# Nanobody substitutions against a DUF7574 domain-containing protein

The target was a DUF7574 domain-containing protein, and the sequence used here may represent just one domain of it. The binding site lay mostly on beta strands and loops, with a little helix at one edge, and mixed glycine-rich stretches with aromatic and charged side chains.

Target sequence: MNLYELKEAEGLVDVAGLSAGGWEWSEIRVYYKPDARRFFWRSESGCSCNYFGDFDDYTLGDFQDGDREAAIQALKGLSHYDGDPGRDDVEREAAKIRNFKYEETQ

Starting nanobody (VHH): QVQLQESGGGLVQPGGSLRLSCAASGSTSSIFAMGWYRQVPGKERELVATINRYGSTGFADSARGRFTISRGNAKNTVYLQMNNLKPEDTAVYYCWSRGSFFEPRTTWGQGTQVTVSS

Computed backbone of the complex, before any changes:
Amino acid sequence: MNLYELKEAEGLVDVAGLSAGGWEWSEIRVYYKPDARRFFWRSESGCSCNYFGDFDDYTLGDFQDGDREAAIQALKGLSHYDGDPGRDDVEREAAKIRNFKYEETQ
Amino acid sequence: QVQLQESGGGLVQPGGSLRLSCAASGSTSSIFAMGWYRQVPGKERELVATINRYGSTGFADSARGRFTISRGNAKNTVYLQMNNLKPEDTAVYYCWSRGSFFEPRTTWGQGTQVTVSS
């Protein structure tokens, strides 16, 4: 499945993410899976020739998973250069994970 | 939505300089990186320079040392300063932007012609 199809099939909800670099880039995306009550995340890196989610063969096994704190630590682990990603953006996205609440009526 | 408007292209002699501008409008808070591609007729677009929201830059080998990329004070405008221009730099230059993570849309400008000729 491509990333869009996998997200729909697995019911993944967007939570937070960080991007770094540009020419050579790094990115992490953090999701929540309501029926598992767990966070799922994936880090990818590449060059100007591709982008995050540029595969057509994703499975849920390609993701790491854990509780809220594990997801926060994974997000904070994204690194590229000094000041990239910026500290304010790191804290903002970590707060999205920290404050995340899934409403079952979604 | 992001809209991009390029300006500053034109005809210049070899060894000359041009400054391209790209103004972004619309949902600009979603922009993670901006930059420039160029296209010579009959060839694929090639990435020339990028700058991200943290100020990290990148350049093609052909541009390194001659071109600089910067952001305006409002951060919605990107400039490409092109010095020591060569006939090989003749192309249509496209401003380009990329959103981040959950909004990863790529947006292109309409392009501006740069011609380096005697």
């Amino acid at each position: 499945m491509n990333l869009y199809e996998l997200k729909e099939a697995e019911g993944l909800v967007d939570v937070a993410g960080l991007s770094a670099g540009g020419w050579e880039w790094s990115e992490i995306r953090v999701y929540y899976k309501p029926d598992a009550r767990r966070f799922f995340w994936r880090s990818e890196s590449g060059c100007s020739c591709n982008y995050f989610g540029d595969f057509d063969d994703y499975t849920l096994g390609d993701f790491q998973d854990g509780d809220r704190e594990a997801a926060i630590q994974a997000l904070k682990g994204l690194s590229h250069y000094d000041g990239d990603p910026g500290r304010d953006d790191v804290e903002r996205e970590a707060a999205k994970i920290r404050n995340f609440k899934y409403e079952e009526t979604q | 939505q992001v809209q991009l408007q390029e300006s500053g292209g034109g005809l210049v002699q070899p060894g000359g300089s041009l400054r391209l501008s790209c103004a972004a409008s619309g949902s600009t808070s979603s922009i993670f990186a901006m930059g420039w591609y160029r296209q010579v007729p009959g060839k694929e677009r090639e990435l020339v320079a990028t700058i991200n929201r943290y100020g990290s830059t990148g350049f093609a080998d052909s541009a390194r040392g001659r071109f600089t990329i910067s952001r305006g004070n409002a951060k919605n405008t990107v400039y490409l300063q092109m010095n020591n221009l060569k006939p090989e730099d003749t192309a249509v230059y496209y401003c380009w932007s990329r959103g981040s993570f959950f909004e990863p849309r790529t947006t292109w400008g309409q392009g501006t012609q740069v011609t380096v000729s005697s």

Residues are numbered sequentially along each chain, without an antibody numbering scheme. All structures and effects described here came from a computational model, so they are predictions that no experiment has checked.

In the starting complex, the nanobody's CDR1 rested on target S19 and A20, CDR2 met the target's G21 and the stretch from D84 to D89, and CDR3 lay across the strands. Each mutant carried a single substitution in the nanobody and was compared with the incumbent, the best design up to that point.

## G58->I

Predicted affinity decreased with G58->I in CDR2. The glycine had only grazed target W23, and the isoleucine mutant could not be placed on the target with confidence. A branched side chain may have been hard to fit where there had been none.

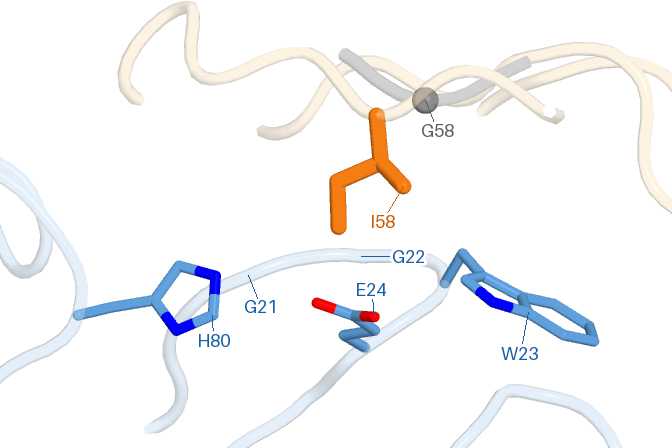
G58->I near target G22, W23 and E24, with the old side chain in gray, the new one in orange and target residues in blue. The close-ups each come from a single predicted structure, whose polar contacts are dashed; only those that persist from model to model count as bonds in the text.

## F32->Y

In CDR1, F32->Y lowered predicted affinity. The phenylalanine had rested against target S19 and A20, whereas the mutant had no reliable binding geometry. Tyrosine adds only a hydroxyl, so this spot may have lacked room or a partner for it.

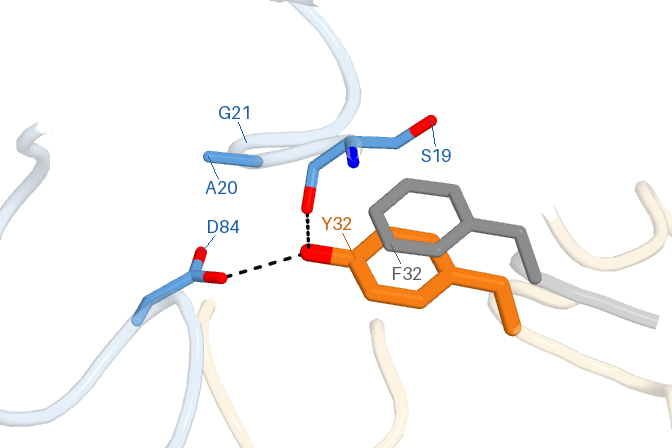
F32->Y beside target S19, A20, G21 and D84.

## S56->I

The CDR2 substitution S56->I also brought a decrease in predicted affinity. Serine had donated a hydrogen bond to target D84, which an isoleucine side chain cannot do. That loss was a plausible cause, although the mutant's placement was too uncertain to confirm it.

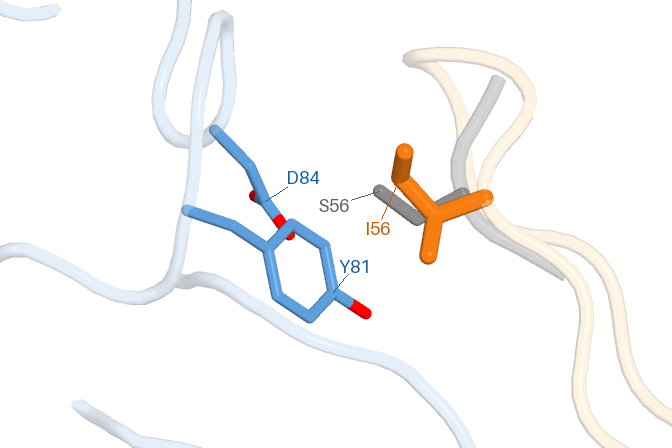
S56->I with target Y81 and D84.

## F101->L

With F101->L in CDR3, predicted affinity fell. F101 had spread over target A16, G17, L18, E27, R29 and E93, and its backbone had hydrogen-bonded to R29. Leucine kept the hydrophobic character but yielded no trustworthy complex, suggesting that hydrophobicity alone was not enough.

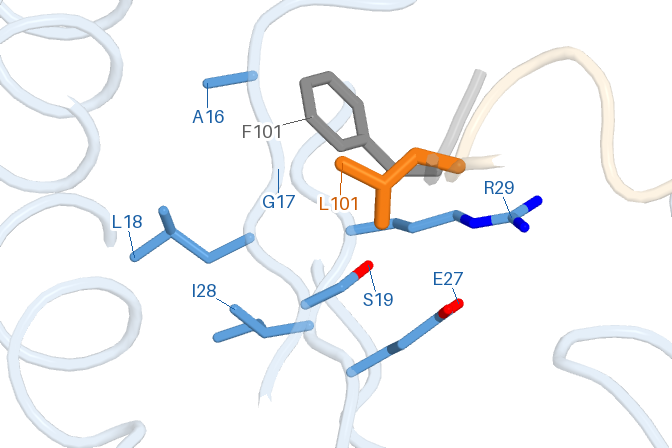
F101->L among target A16, G17, L18, E27 and R29.

## G58->R

G58->R reduced predicted affinity. In place of glycine's glancing contact with target W23, the model found no convincing arrangement. A long, charged side chain had now fared like a branched, hydrophobic one, pointing toward a limit on space or backbone shape.

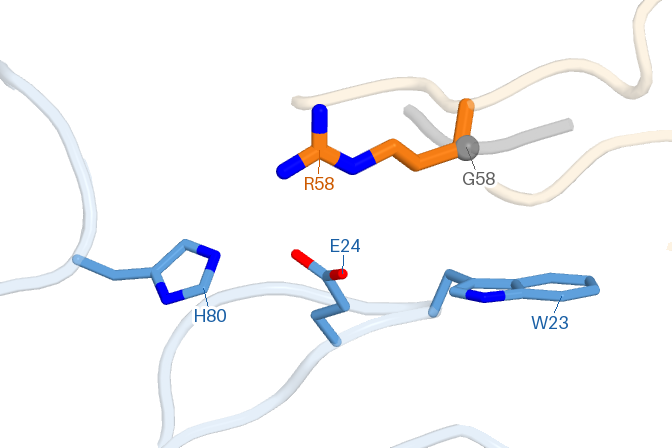
G58->R near target W23, E24 and H80.

## R53->K

Predicted affinity increased greatly with R53->K in CDR2. Arginine had formed a salt bridge with target D89, but it also sat close to the positive charge of target R92. Lysine kept the salt bridge without that close approach. Its more compact charged group probably preserved the attraction while easing the repulsion. This mutant became the incumbent, and K53 was carried forward.

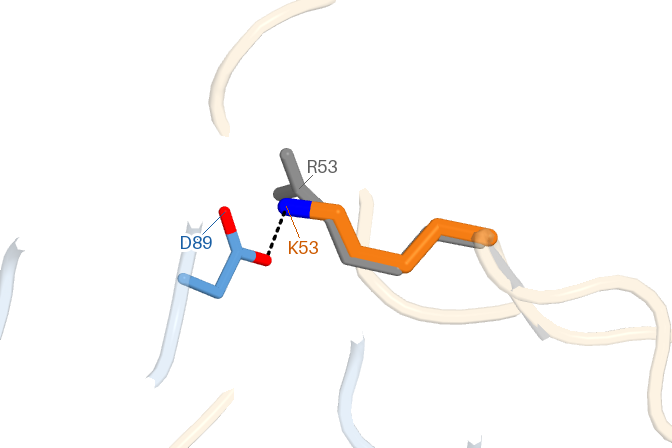
R53->K next to target D89.

## Y54->F

Next door in CDR2, Y54->F caused a large decrease in predicted affinity. The tyrosine had packed against target D84, P85, G86 and D89 and hydrogen-bonded to D89. The mutant could not be positioned reliably. Since phenylalanine lacks only the hydroxyl, that hydrogen bond was likely an important anchor.

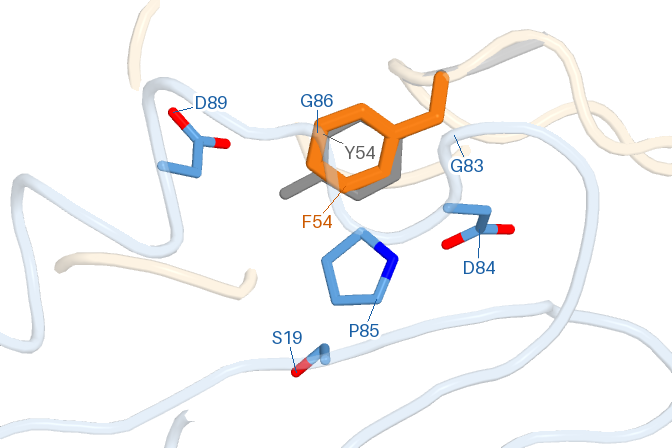
Y54->F, with the mutant laid onto the earlier design's pose, near target D84, P85, G86 and D89.

## F101->I

F101->I lowered predicted affinity. Isoleucine still touched target G17, L18, E27 and R29, but the contact with target E93 and the backbone hydrogen bond to R29 disappeared. The nanobody's F102 also lost touch with target V15. Isoleucine seemed to give up part of the old footprint with nothing in return.

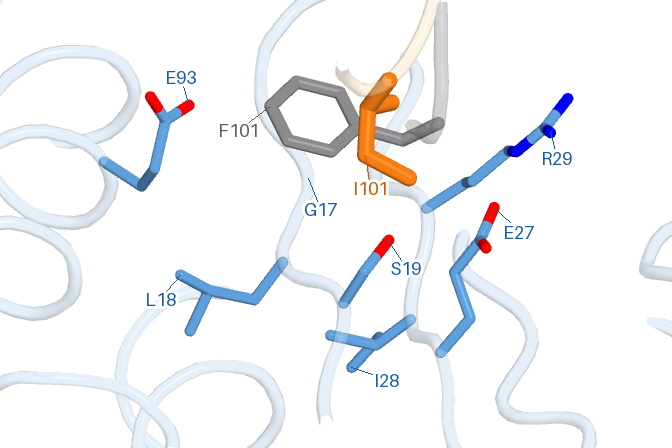
F101->I among target G17, L18, E27, R29 and E93.

## N52->A

Predicted affinity dropped sharply with N52->A in CDR2. The asparagine had linked separate target loops, hydrogen-bonding to the backbone of G21 and to D84. Alanine's methyl group can make neither bond, which probably explained both the drop and the lack of a dependable modelled complex.

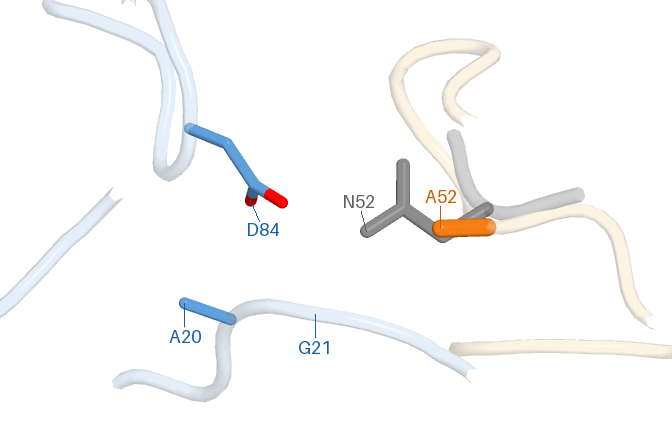
N52->A with target A20, G21 and D84.

## F101->P

F101->P increased predicted affinity. Proline packed on target G17, L18, S19 and E27, giving up the phenylalanine's contacts with target R29 and E93, including the backbone hydrogen bond. The nanobody's F102 again lost target V15.

This time there were gains elsewhere. Framework residue Y37 hydrogen-bonded to the backbone of target S48, while CDR3 residue R98 packed on target W25 and hydrogen-bonded to the backbone of target N50. Proline restricts the backbone in a way that leucine and isoleucine do not, so it may have shaped CDR3 to let the nanobody sit better. The mutant became the incumbent, carrying K53 and P101.

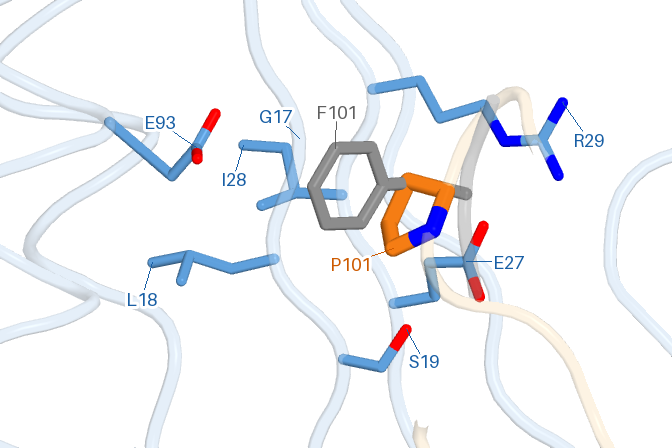
F101->P among target G17, L18, S19, E27 and R29.

## R98->H

Predicted affinity decreased after R98->H in CDR3. Arginine had lain against target W25 and bonded to the backbone of target N50, but histidine kept no consistent contact with the target. Being shorter and mostly uncharged, it probably could not stand in for arginine's long arm.

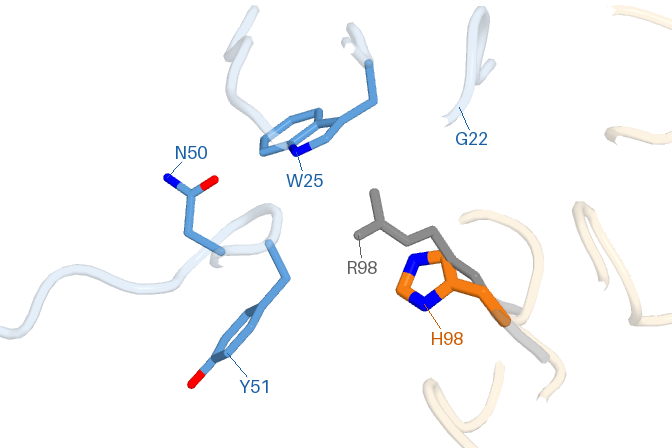
R98->H near target W25, N50 and Y51.

## F32->N

F32->N produced a steep fall in predicted affinity. In the incumbent, F32 covered target S19, A20 and G21, whereas asparagine only brushed S19. The nanobody's T50 gained a hydrogen bond to the backbone of target W23, but its R105 stopped packing on target Y51. The new bond apparently could not repay the lost packing.

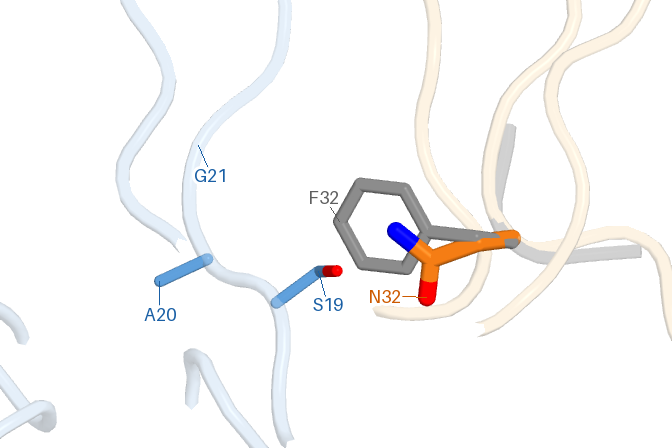
F32->N beside target S19, A20 and G21.

## F59->L

Predicted affinity was essentially unchanged by F59->L in CDR2. Both side chains made only marginal contact with target W23, consistent with a position that contributed little to the interface. The incumbent was retained, with F59 in place.

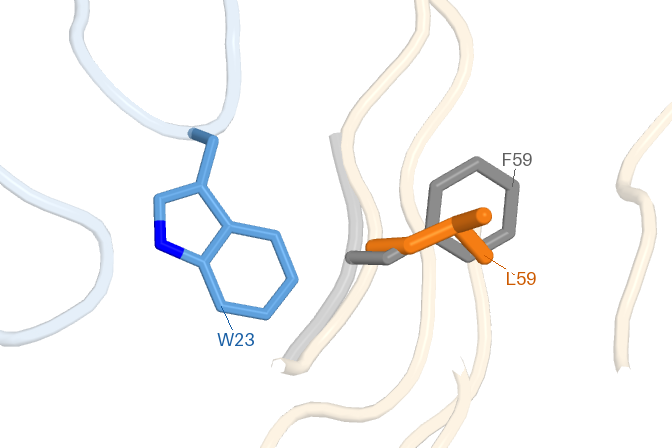
F59->L near target W23.

## S56->Q

S56->Q led to lower predicted affinity. Glutamine packed against target G21 and did not keep serine's hydrogen bond to target D84. Together with the isoleucine result, this suggested that the position needed a short donor, since even a polar side chain missed the aspartate when it was longer.

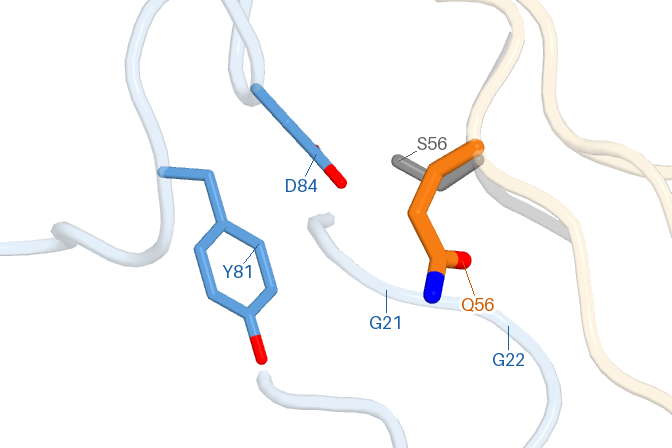
S56->Q with target G21, G22, Y81 and D84.

## F32->L

A large decrease in predicted affinity followed F32->L. Of the target residues under the phenylalanine, leucine held S19 but lost A20 and G21. The bond from nanobody R98 to the backbone of target N50 went too. A flat ring seemed to cover this stretch of small residues better than a branched aliphatic group.

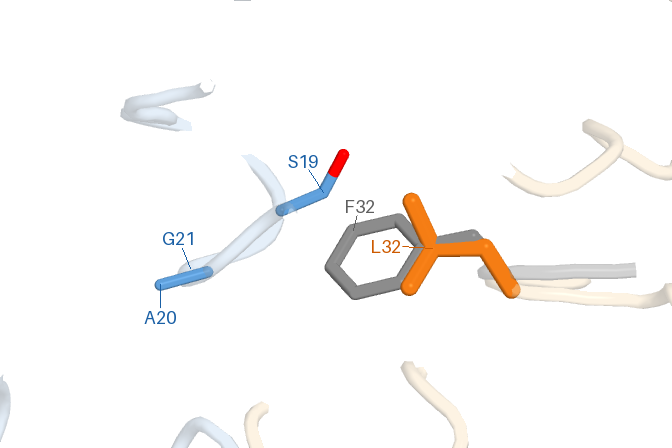
F32->L beside target S19, A20 and G21.

## F102->Y

In CDR3, F102->Y cut predicted affinity substantially. Phenylalanine had packed on target D14, A16, R29 and Y31. Tyrosine kept only A16 from that patch, instead packing on target E93 and hydrogen-bonding to target E93, K96 and the backbone of G17. Nanobody R105 also lost its packing on target Y51. The hydroxyl may have drawn the ring out of a better seat, at a cost the new hydrogen bonds did not cover.

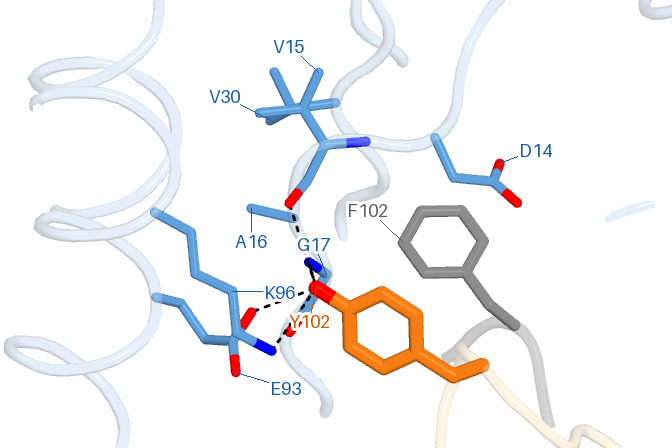
F102->Y among target D14, A16, G17, E93 and K96.

## G58->A

G58->A decreased predicted affinity. Alanine packed against target W23 more fully than glycine had, but nanobody R98 lost its hydrogen bond to the backbone of target N50. Even a methyl group may have nudged the nanobody out of position, in keeping with the results for isoleucine and arginine here.

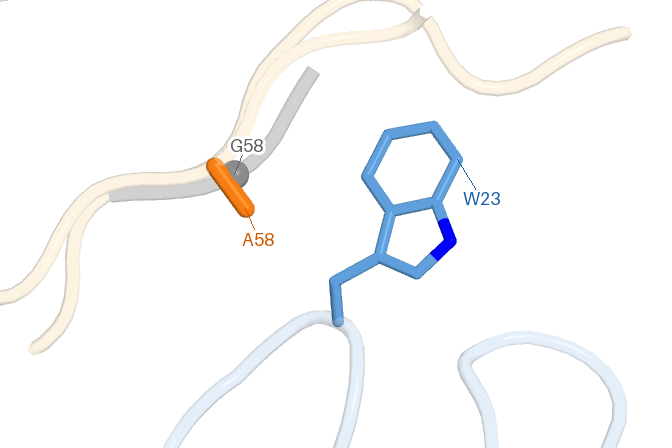
G58->A next to target W23.

## N52->R

With N52->R, predicted affinity fell a long way. Asparagine's hydrogen bonds to target G21 and D84 gave way to a complex too uncertain to interpret. Arginine could in principle pair with the aspartate, but like alanine it probably failed to reproduce the compact bridge between the loops.

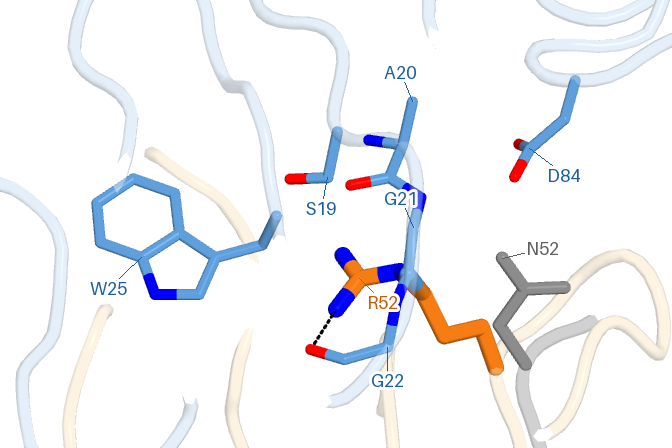
N52->R near target A20, G21, G22, W25 and D84.

## F32->Q

Predicted affinity decreased markedly with F32->Q. The ring's packing on target S19, A20 and G21 had no credible counterpart, because the mutant could not be placed with any certainty. Glutamine, like the other replacements here, presumably could not match the fit of a flat, nonpolar ring.

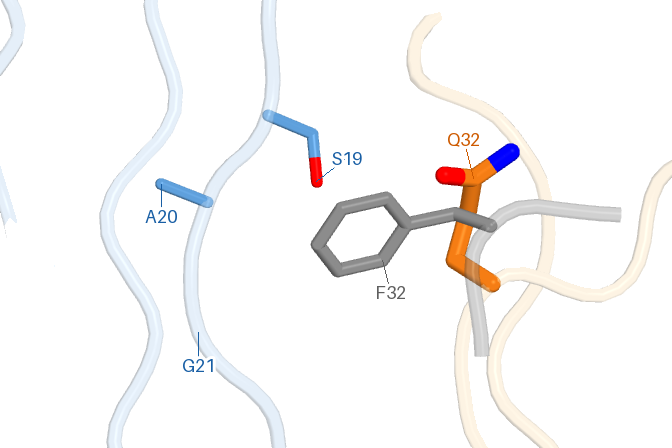
F32->Q beside target S19, A20 and G21.

## The final design

The best design overall combined R53->K and F101->P. Its predicted affinity was far higher than that of the starting nanobody, and its interface was modelled with moderate confidence.

Final nanobody: QVQLQESGGGLVQPGGSLRLSCAASGSTSSIFAMGWYRQVPGKERELVATINKYGSTGFADSARGRFTISRGNAKNTVYLQMNNLKPEDTAVYYCWSRGSPFEPRTTWGQGTQVTVSS

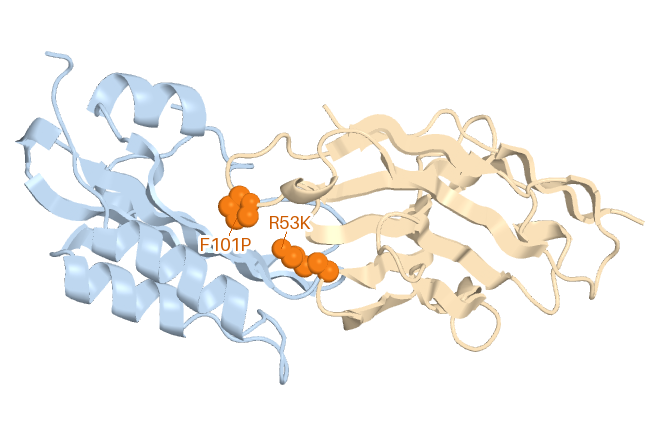
The whole final complex, with the target in pale blue, the nanobody in pale orange and the side chains that differ from the start as orange spheres.

## What this target wants from a binder

The predictions favored precisely sized polar groups in CDR2: N52 bridging target G21 and D84, S56 donating to target D84, and Y54 offering both its ring and its hydroxyl to the region around target D89. At binder position 53 they favored lysine, which paired with D89 while keeping clear of target R92.

For packing, they favored phenylalanine at binder position 32, over target S19 to G21, and at position 102, against target D14, A16, R29 and Y31. In CDR3 they also preferred proline at 101 and arginine at 98, the latter reaching target W25 and N50. Binder Y37, L47, A60 and R105 supplied further contacts around target W23, S48 and Y51, though none was varied.

The predictions argued against any side chain tried at binder position 58, hydroxyls on the rings at 32 and 102, smaller or polar replacements at 32, and leucine or isoleucine at 101. They also disfavored giving up the hydrogen bonds from CDR2 to target D84 and D89. Throughout, a new contact counted for little in the model when it came at the expense of a well-fitted existing one.